# Nanobody substitutions against a Bacteroidota helix-turn-helix domain protein

The target is a helix-turn-helix domain protein from Bacteroidota.

Target sequence: MERIENNSDYYIALSKIESFIARGFDNLSVKETKELETLSLLVEQFETDKYPMPMQASITDVLQNIMHEKKMNKSQLSAFLEIPNSTLSSILNGKKKINMGIAKKLHSKLHIDGNLILETV

Starting nanobody, numbered sequentially rather than by an antibody scheme: QVQLVESGGGLVQAGGSLRLSCAASGFTSGIRFVAWFRRAPGKEREFVAAISWRTGSTYYADSVKGRFTISRDHAKNTVSLQMNSLRPEDTAVYYCAALTPERSGDSGSEPDSYWGQGTRVTVSA

Modelled complex:
């Protein structure tokens, strides 16, 4: 398969990928491993073209991961960001949208990607 | 050094849930796929689930569809397997495996796949 042009090609490619993976990576020939890589790239391109939504963590997921990685609780993170603890809790629970002031603090103090932040303002 | 470390196995009653984790380190050439396999006593290794590292596309064995969910976390460099509605037949050692991109290679080992040591899952009736 040189190209995925429609949903039929896409589902055929997915089925082939699954069959290669199911055999186990260590049971594929060099040719089969190259075919698996080629199919995965074709599927990826088709998915990007058809479903052009970013496949990224939400800002809540990023904040929860930062707390875990840096071993901070909500109170410590809210103090670091210079925002009220209740505000941070509401953001983490999805009850409050991030305004531009909070967005600037997230970017400047935590170096969170600006594109991700802009998706949540 | 490339390493995959599984965790989250244990004993659980039928109908229960477990979440397995696979931590990846040392993959400087990147990762194409991460997959979970399992080996039950007296059986051959069986595919469970896989995820494309970059896009998040998922693949499941028919025996686990609707019950297991594979996910990835780029920030933690981990892959997780959420196992719900567990059955005694799910009892096995669960292995994490990774496929790296093909390289023009001077590697002397199997540069295209890596395996963890496994984590044991036991589902009691």
């Amino acid at each position: 398969m040189e190209r995925i042009e429609n949903n039929s090609d896409y589902y055929i490619a997915l089925s082939k990928i699954e069959s290669f993976i199911a055999r186990g990576f260590d049971n594929l020939s060099v040719k089969e491993t190259k075919e698996l890589e080629t199919l995965s790239l074709l599927v990826e391109q088709f998915e990007t073209d058809k479903y052009p939504m970013p496949m990224q963590a939400s800002i809540t997921d990023v904040l929860q991961n930062i707390m875990h990685e840096k071993k901070m609780n909500k109170s410590q993170l809210s103090a670091f960001l210079e925002i009220p603890n209740s505000t941070l809790s509401s953001i983490l629970n999805g009850k409050k949208k991030i305004n531009m002031g909070i967005a600037k603090k997230l970017h400047s103090k935590l170096h969170i990607d600006g594109n991700l932040i802009l998706e949540t303002v | 050094q490339v390493q995959l470390v599984e965790s989250g196995g244990g004993l659980v009653q039928a109908g229960g849930s477990l979440r397995l984790s696979c931590a990846a380190s040392g993959f400087t050439s990147g990762i194409r796929f991460v997959a979970w396999f399992r080996r039950a006593p007296g059986k051959e290794r069986e595919f469970v689930a896989a995820i494309s590292w970059r896009t998040g596309s998922t693949y499941y064995a028919d025996s686990v569809k609707g019950r297991f969910t594979i996910s990835r976390d780029h920030a933690k460099n981990t892959v997780s397997l959420q196992m719900n509605s567990l059955r005694p037949e799910d009892t096995a050692v669960y292995y994490c495996a990774a496929l790296t991109p093909e390289r023009s290679g001077d590697s002397g080992s199997e540069p295209d796949s890596y395996w963890g040591q496994g984590t044991r899952v036991t589902v009691s009736a």

All structures and binding effects described here are computed predictions, and none has been measured.

## CDR2 near target Ile21, and the CDR3 loop

The first step changes binder Tyr59 to Ser, and the predicted effect is negative. In CDR2, the tyrosine lies against Leu14, Ile17, Glu18 and Ile21 on a target helix. The serine variant cannot be placed reliably on the target, so its contacts are unknown. A small polar side chain probably covers too little of this largely hydrophobic patch. The starting design remains the parent sequence, on which the next substitution is made.

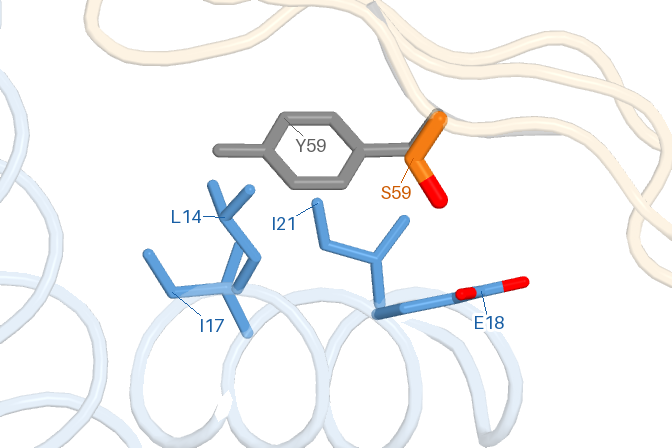
Tyr59 to Ser, overlaid on the earlier pose, with the old side chain in gray, the new one in orange and target Leu14, Ile17, Glu18 and Ile21 in blue. Here and below, any dashes link polar atoms that lie close in one sampled model; a bond that most other predictions lack is treated as absent in the text.

Changing binder Tyr59 to Phe has a positive predicted effect. The ring still meets target Leu14, Ile17, Glu18 and Ile21, so the contacts alone do not explain the gain. One possibility is that tyrosine's hydroxyl is costly to shield from water here, and phenylalanine avoids that cost. Phe59 enters the parent sequence.

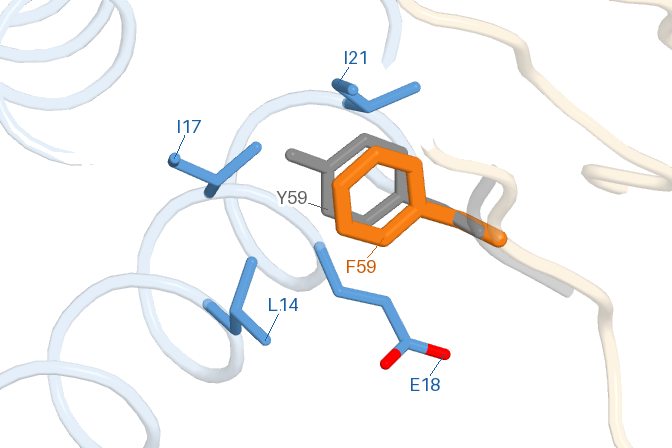
Tyr59 to Phe beside target Leu14, Ile17, Glu18 and Ile21.

With binder Gly108 to Asn, in CDR3, the predicted effect is neutral. Neither residue touches the target consistently, which may be why the exchange matters little. Binder Pro111 picks up a contact with target Glu37 without evident benefit, and Gly108 stays.

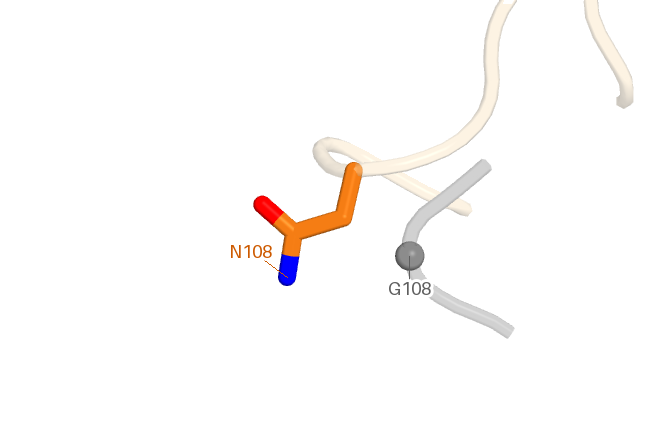
Gly108 to Asn, with no target residue near enough to show.

For binder Ala50 to Tyr, in CDR2, the predicted effect is negative. Alanine rests against target Ile21, and tyrosine also reaches Glu18. Binder Pro111 gains contact with target Glu37, but binder Phe33 and Ala35 lose target Phe25, and binder Phe59 loses target Leu14. The ring seems too large to fit without disturbing its neighbours, so Ala50 is retained.

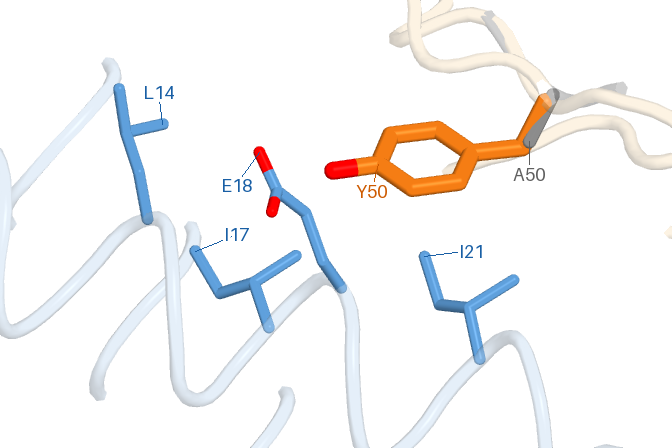
Ala50 to Tyr near target Leu14, Ile17, Glu18 and Ile21, with the old binder overlaid on the new pose.

## The target's Phe25 loop and the neighbouring helices

Substituting binder Ser113 to Tyr gives a negative predicted effect. This CDR3 serine touches Phe25 in a target loop, while tyrosine extends to Asp26 as well. An aromatic ring may crowd the loop or make a poor neighbour for the aspartate's charge. The parent sequence keeps serine.

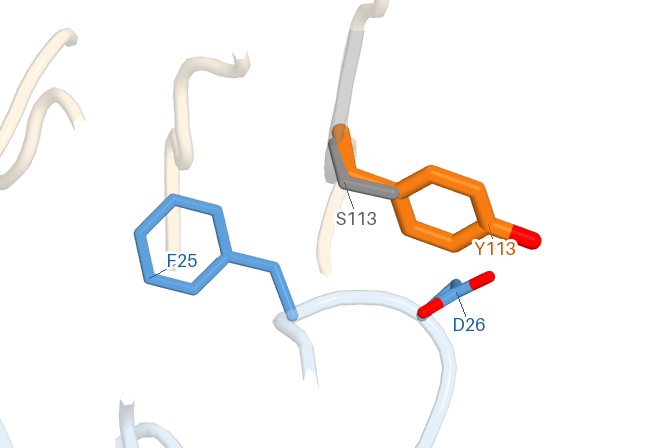
Ser113 to Tyr at target Phe25 and Asp26, with the old binder overlaid on the new pose.

In CDR1, binder Arg32 to Ser is predicted to have a negative effect. In the parent sequence, arginine forms salt bridges with target Glu37 and Glu44 and leans against Leu41. Serine offers only a hydrogen bond to Glu37, although binder Arg54 takes up a contact with Leu41. A long, positively charged side chain appears better suited to this acidic helix face, and Arg32 stays.

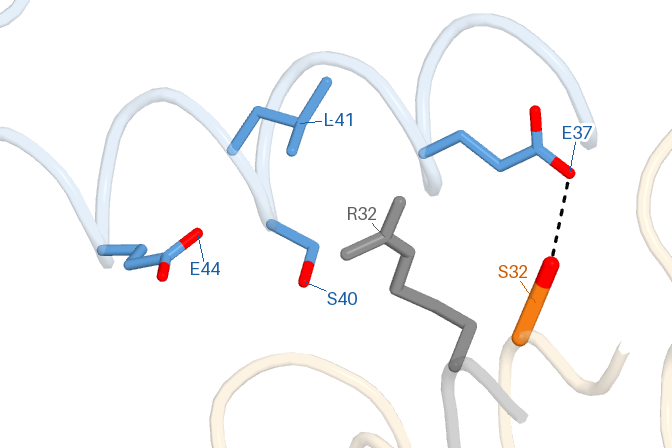
Arg32 to Ser facing target Glu37, Ser40, Leu41 and Glu44.

The predicted effect of binder Arg54 to Lys, in CDR2, is neutral. Lysine remains against target Glu44 but lacks arginine's salt bridge to it, while binder Thr55 gains contact with target Glu47. Keeping a positive charge nearby may be enough without that particular bridge. The substitution is not carried forward.

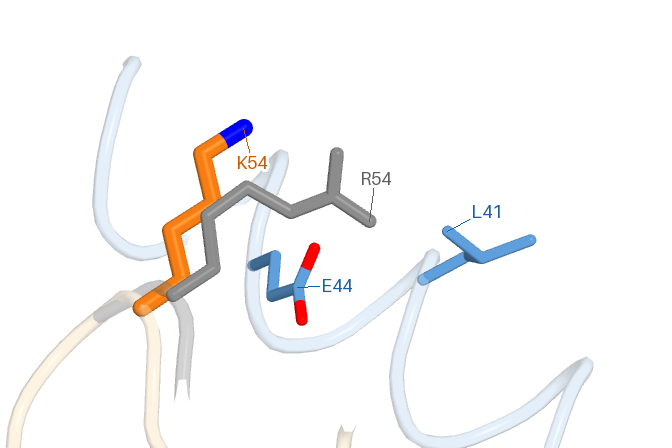
Arg54 to Lys next to target Leu41 and Glu44.

The next step takes binder Ser113 to Phe, with a negative predicted effect. Like tyrosine, phenylalanine adds target Asp26 to the existing Phe25 contact. Binder Thr55 gains target Glu47, but binder Phe33 loses Phe25. Both aromatic substitutions fare worse than serine, which points to ring bulk more than to tyrosine's hydroxyl. Ser113 remains.

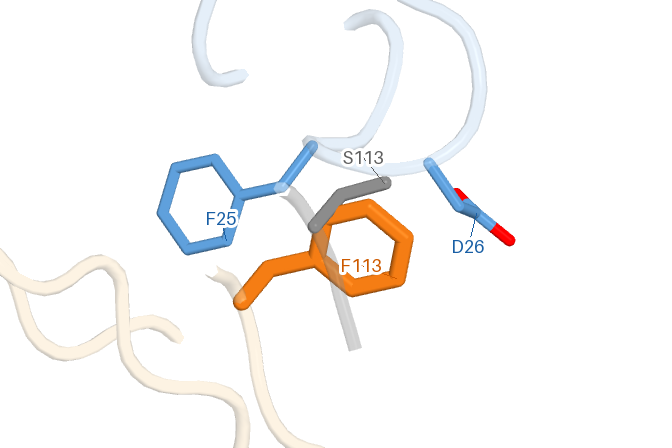
Ser113 to Phe alongside target Phe25 and Asp26.

Binder Phe59 to Trp comes out neutral in the predictions. Tryptophan keeps target Leu14, Ile17 and Glu18, gives up Ile21 and donates a hydrogen bond to the Leu14 backbone. These changes may offset each other, and the site evidently has room for a larger ring. The parent sequence continues with Phe59.

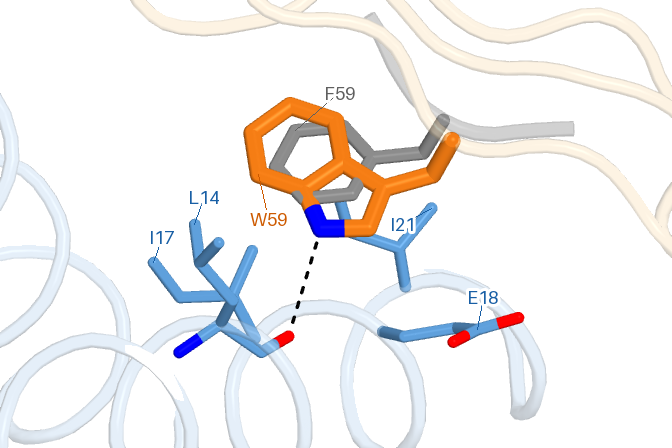
Phe59 to Trp against target Leu14, Ile17, Glu18 and Ile21.

For binder Phe33 to Thr, in CDR1, the predicted effect is strongly negative. Phenylalanine contacts target Ile17, Ile21, Phe25, Leu36 and Ser40, linking both helices and the loop between them. No dependable bound arrangement emerges for the threonine variant. Its short, partly polar side chain probably cannot fill this hydrophobic centre, and Phe33 is kept.

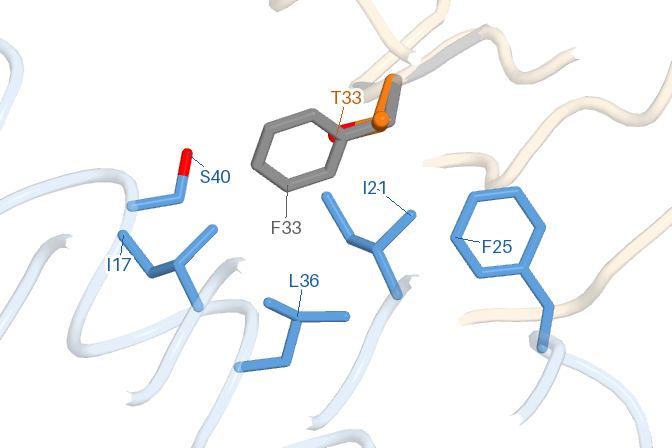
Phe33 to Thr, overlaid on the earlier pose, among target Ile17, Ile21, Phe25, Leu36 and Ser40.

## CDR2 across the target helices

Changing binder Ser52 to Leu has a strongly positive predicted effect. Serine only grazes target Glu44, whereas leucine settles against it. Glutamate has a nonpolar stem beneath its charged tip, and leucine plausibly covers that stem while filling space that serine leaves open. Although binder Phe59 loses contact with target Ile21, Leu52 joins the parent sequence.

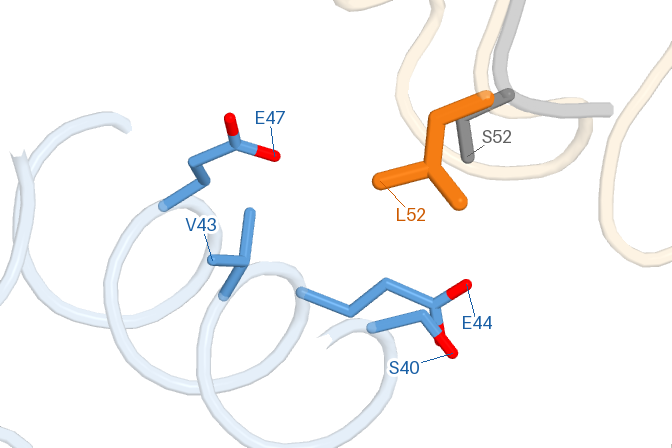
Ser52 to Leu near target Ser40, Val43, Glu44 and Glu47.

With Leu52 in place, the predicted effect of binder Phe59 to Tyr is negative. Either ring touches target Leu14, Ile17 and Glu18, and the variant adds a contact between binder Thr55 and target Glu47. The contacts again give no clear cause, but the result agrees with the earlier comparison in suggesting that the hydroxyl carries a cost. Phe59 stays.

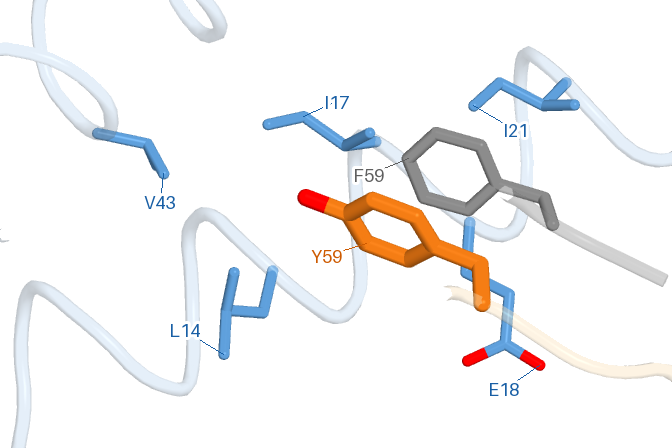
Phe59 to Tyr with target Leu14, Ile17, Glu18, Ile21 and Val43.

## CDR3 and CDR2 from target Phe25 to Glu44

At the base of CDR3, binder Ala97 to Trp produces a large negative predicted effect. Both residues contact target Phe25, but with tryptophan the nanobody shifts position. Binder Phe37, Phe47 and Ala50 lose target Gly24, Ala22 and Ile21, respectively. New contacts from binder Arg45, Leu52 and Thr55 to target Asp26, Val43 and Glu47 do not compensate. Alanine, which is retained, probably leaves the room that the target's Phe25 ring needs.

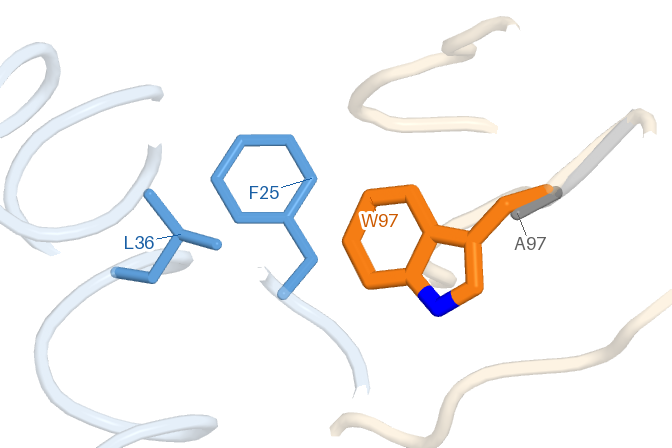
Ala97 to Trp by target Phe25 and Leu36, with the old binder overlaid on the new pose.

Binder Gly108 to Asn, now made in the parent sequence carrying Leu52, leaves predicted binding essentially unchanged. As before, neither glycine nor asparagine has a lasting contact with the target, and glycine is kept.

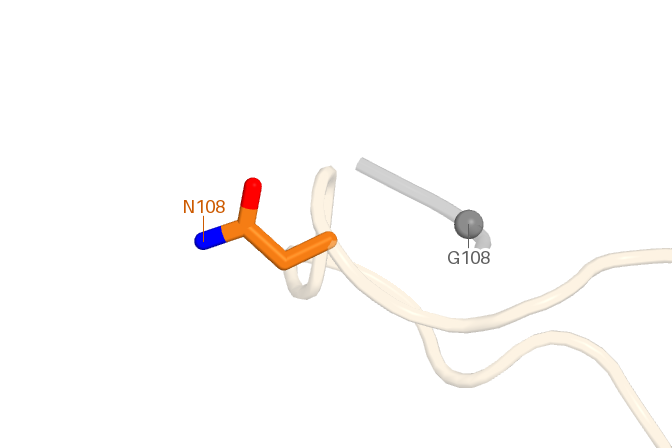
Gly108 to Asn, with the old binder overlaid on the new pose and no target residue within drawing range.

For binder Glu102 to Ser, in CDR3, the predicted effect is positive. The glutamate lies against target Glu37, putting like charges close together. Serine preserves the backbone hydrogen bond to Glu37 and adds another through its side chain. Replacing repulsion with a hydrogen bond likely explains the gain, even though binder Arg32 loses its salt bridge to Glu37 and its snug fit against target Ser40. Ser102 is carried forward.

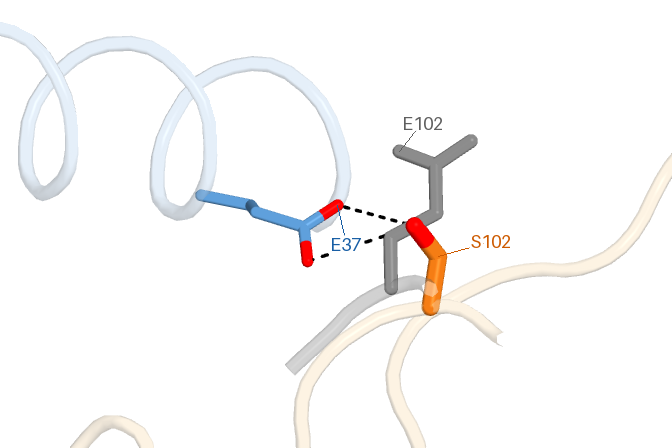
Glu102 to Ser opposite target Glu37, with the old binder overlaid on the new pose.

The substitution of binder Leu52 to Phe is strongly negative in its predicted effect. Leucine contacts target Glu44, and the ring also reaches Ile17, Ser40 and Val43. Binder Phe59 regains target Ile21, and binder Arg32 rearranges, recovering its salt bridge to target Glu37 but losing a hydrogen bond to Ser40. Meanwhile, binder Phe33 separates from target Phe25. The ring may overfill a space that leucine fits, widening its own contacts at the expense of the hydrophobic centre. Leu52 remains.

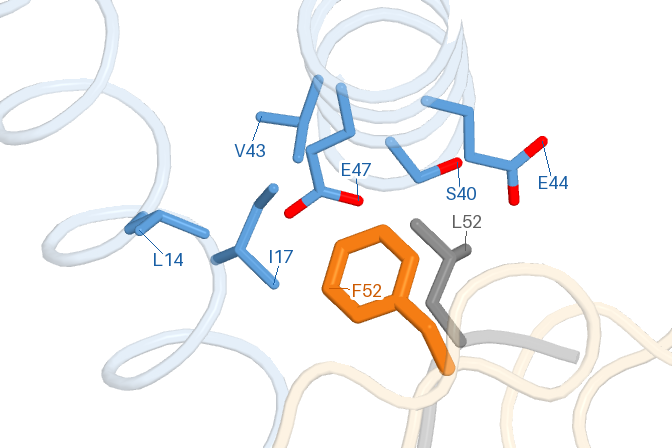
Leu52 to Phe among target Leu14, Ile17, Ser40, Val43, Glu44 and Glu47.

A negative predicted effect follows from binder Pro101 to Phe, in CDR3. Proline only brushes target Glu37, while phenylalanine lies against both Thr33 and Glu37. However, binder Ser102 loses its hydrogen bonds to Glu37, and binder Arg32 no longer rests against that residue. Proline's rigidity may hold the loop in the shape those bonds need, and Pro101 is kept.

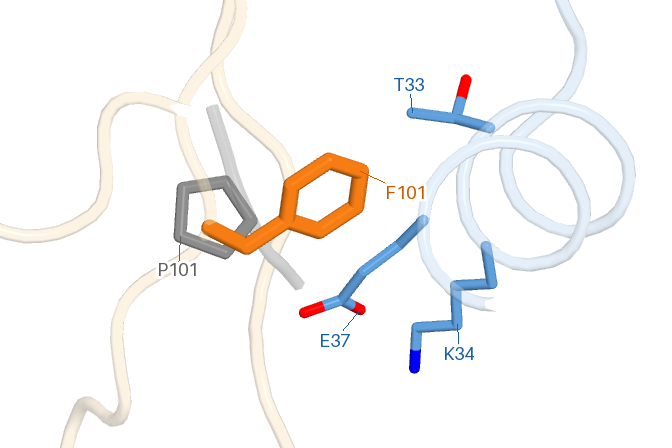
Pro101 to Phe beside target Thr33, Lys34 and Glu37.

## The whole interface

The best design combines Tyr59 to Phe, Ser52 to Leu and Glu102 to Ser. Its predicted binding is far better than that of the starting nanobody, and its interface is modelled with confidence.

Final sequence: QVQLVESGGGLVQAGGSLRLSCAASGFTSGIRFVAWFRRAPGKEREFVAAILWRTGSTFYADSVKGRFTISRDHAKNTVSLQMNSLRPEDTAVYYCAALTPSRSGDSGSEPDSYWGQGTRVTVSA

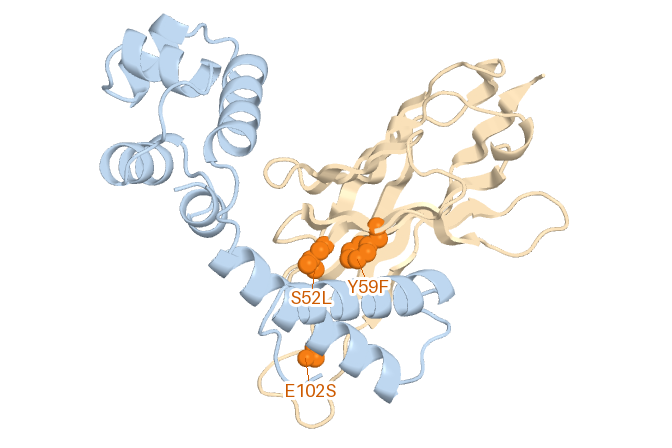
The final complex, with the target in pale blue, the binder in pale orange and side chains that differ from the start as orange spheres.

The predictions favor a hydrophobic centre built on binder Phe33, which spans target Ile17, Ile21, Phe25 and Leu36. At binder position 59 they favor an aromatic ring without a hydroxyl, with phenylalanine and tryptophan about equal. At position 52, beside target Glu44, the medium-sized aliphatic leucine does much better than either serine or phenylalanine.

Along the target's acidic helix, the predictions favor positive charges and hydrogen-bond donors on the binder: arginine at 32, arginine or lysine at 54, and serine at 102 with Pro101 beside it. Binder framework residues Phe37, Arg45, Phe47 and Trp115 also meet the target between Ile21 and Asp26, though no step tests them.

The changes to avoid, on these predictions, are small polar residues at binder positions 33 and 59, an acidic side chain facing target Glu37, and aromatic rings in place of binder Ala50, Ala97 or Ser113. Those small residues appear to make room for target Ile21 and Phe25, and a larger side chain that touches more of the target can still lower predicted binding.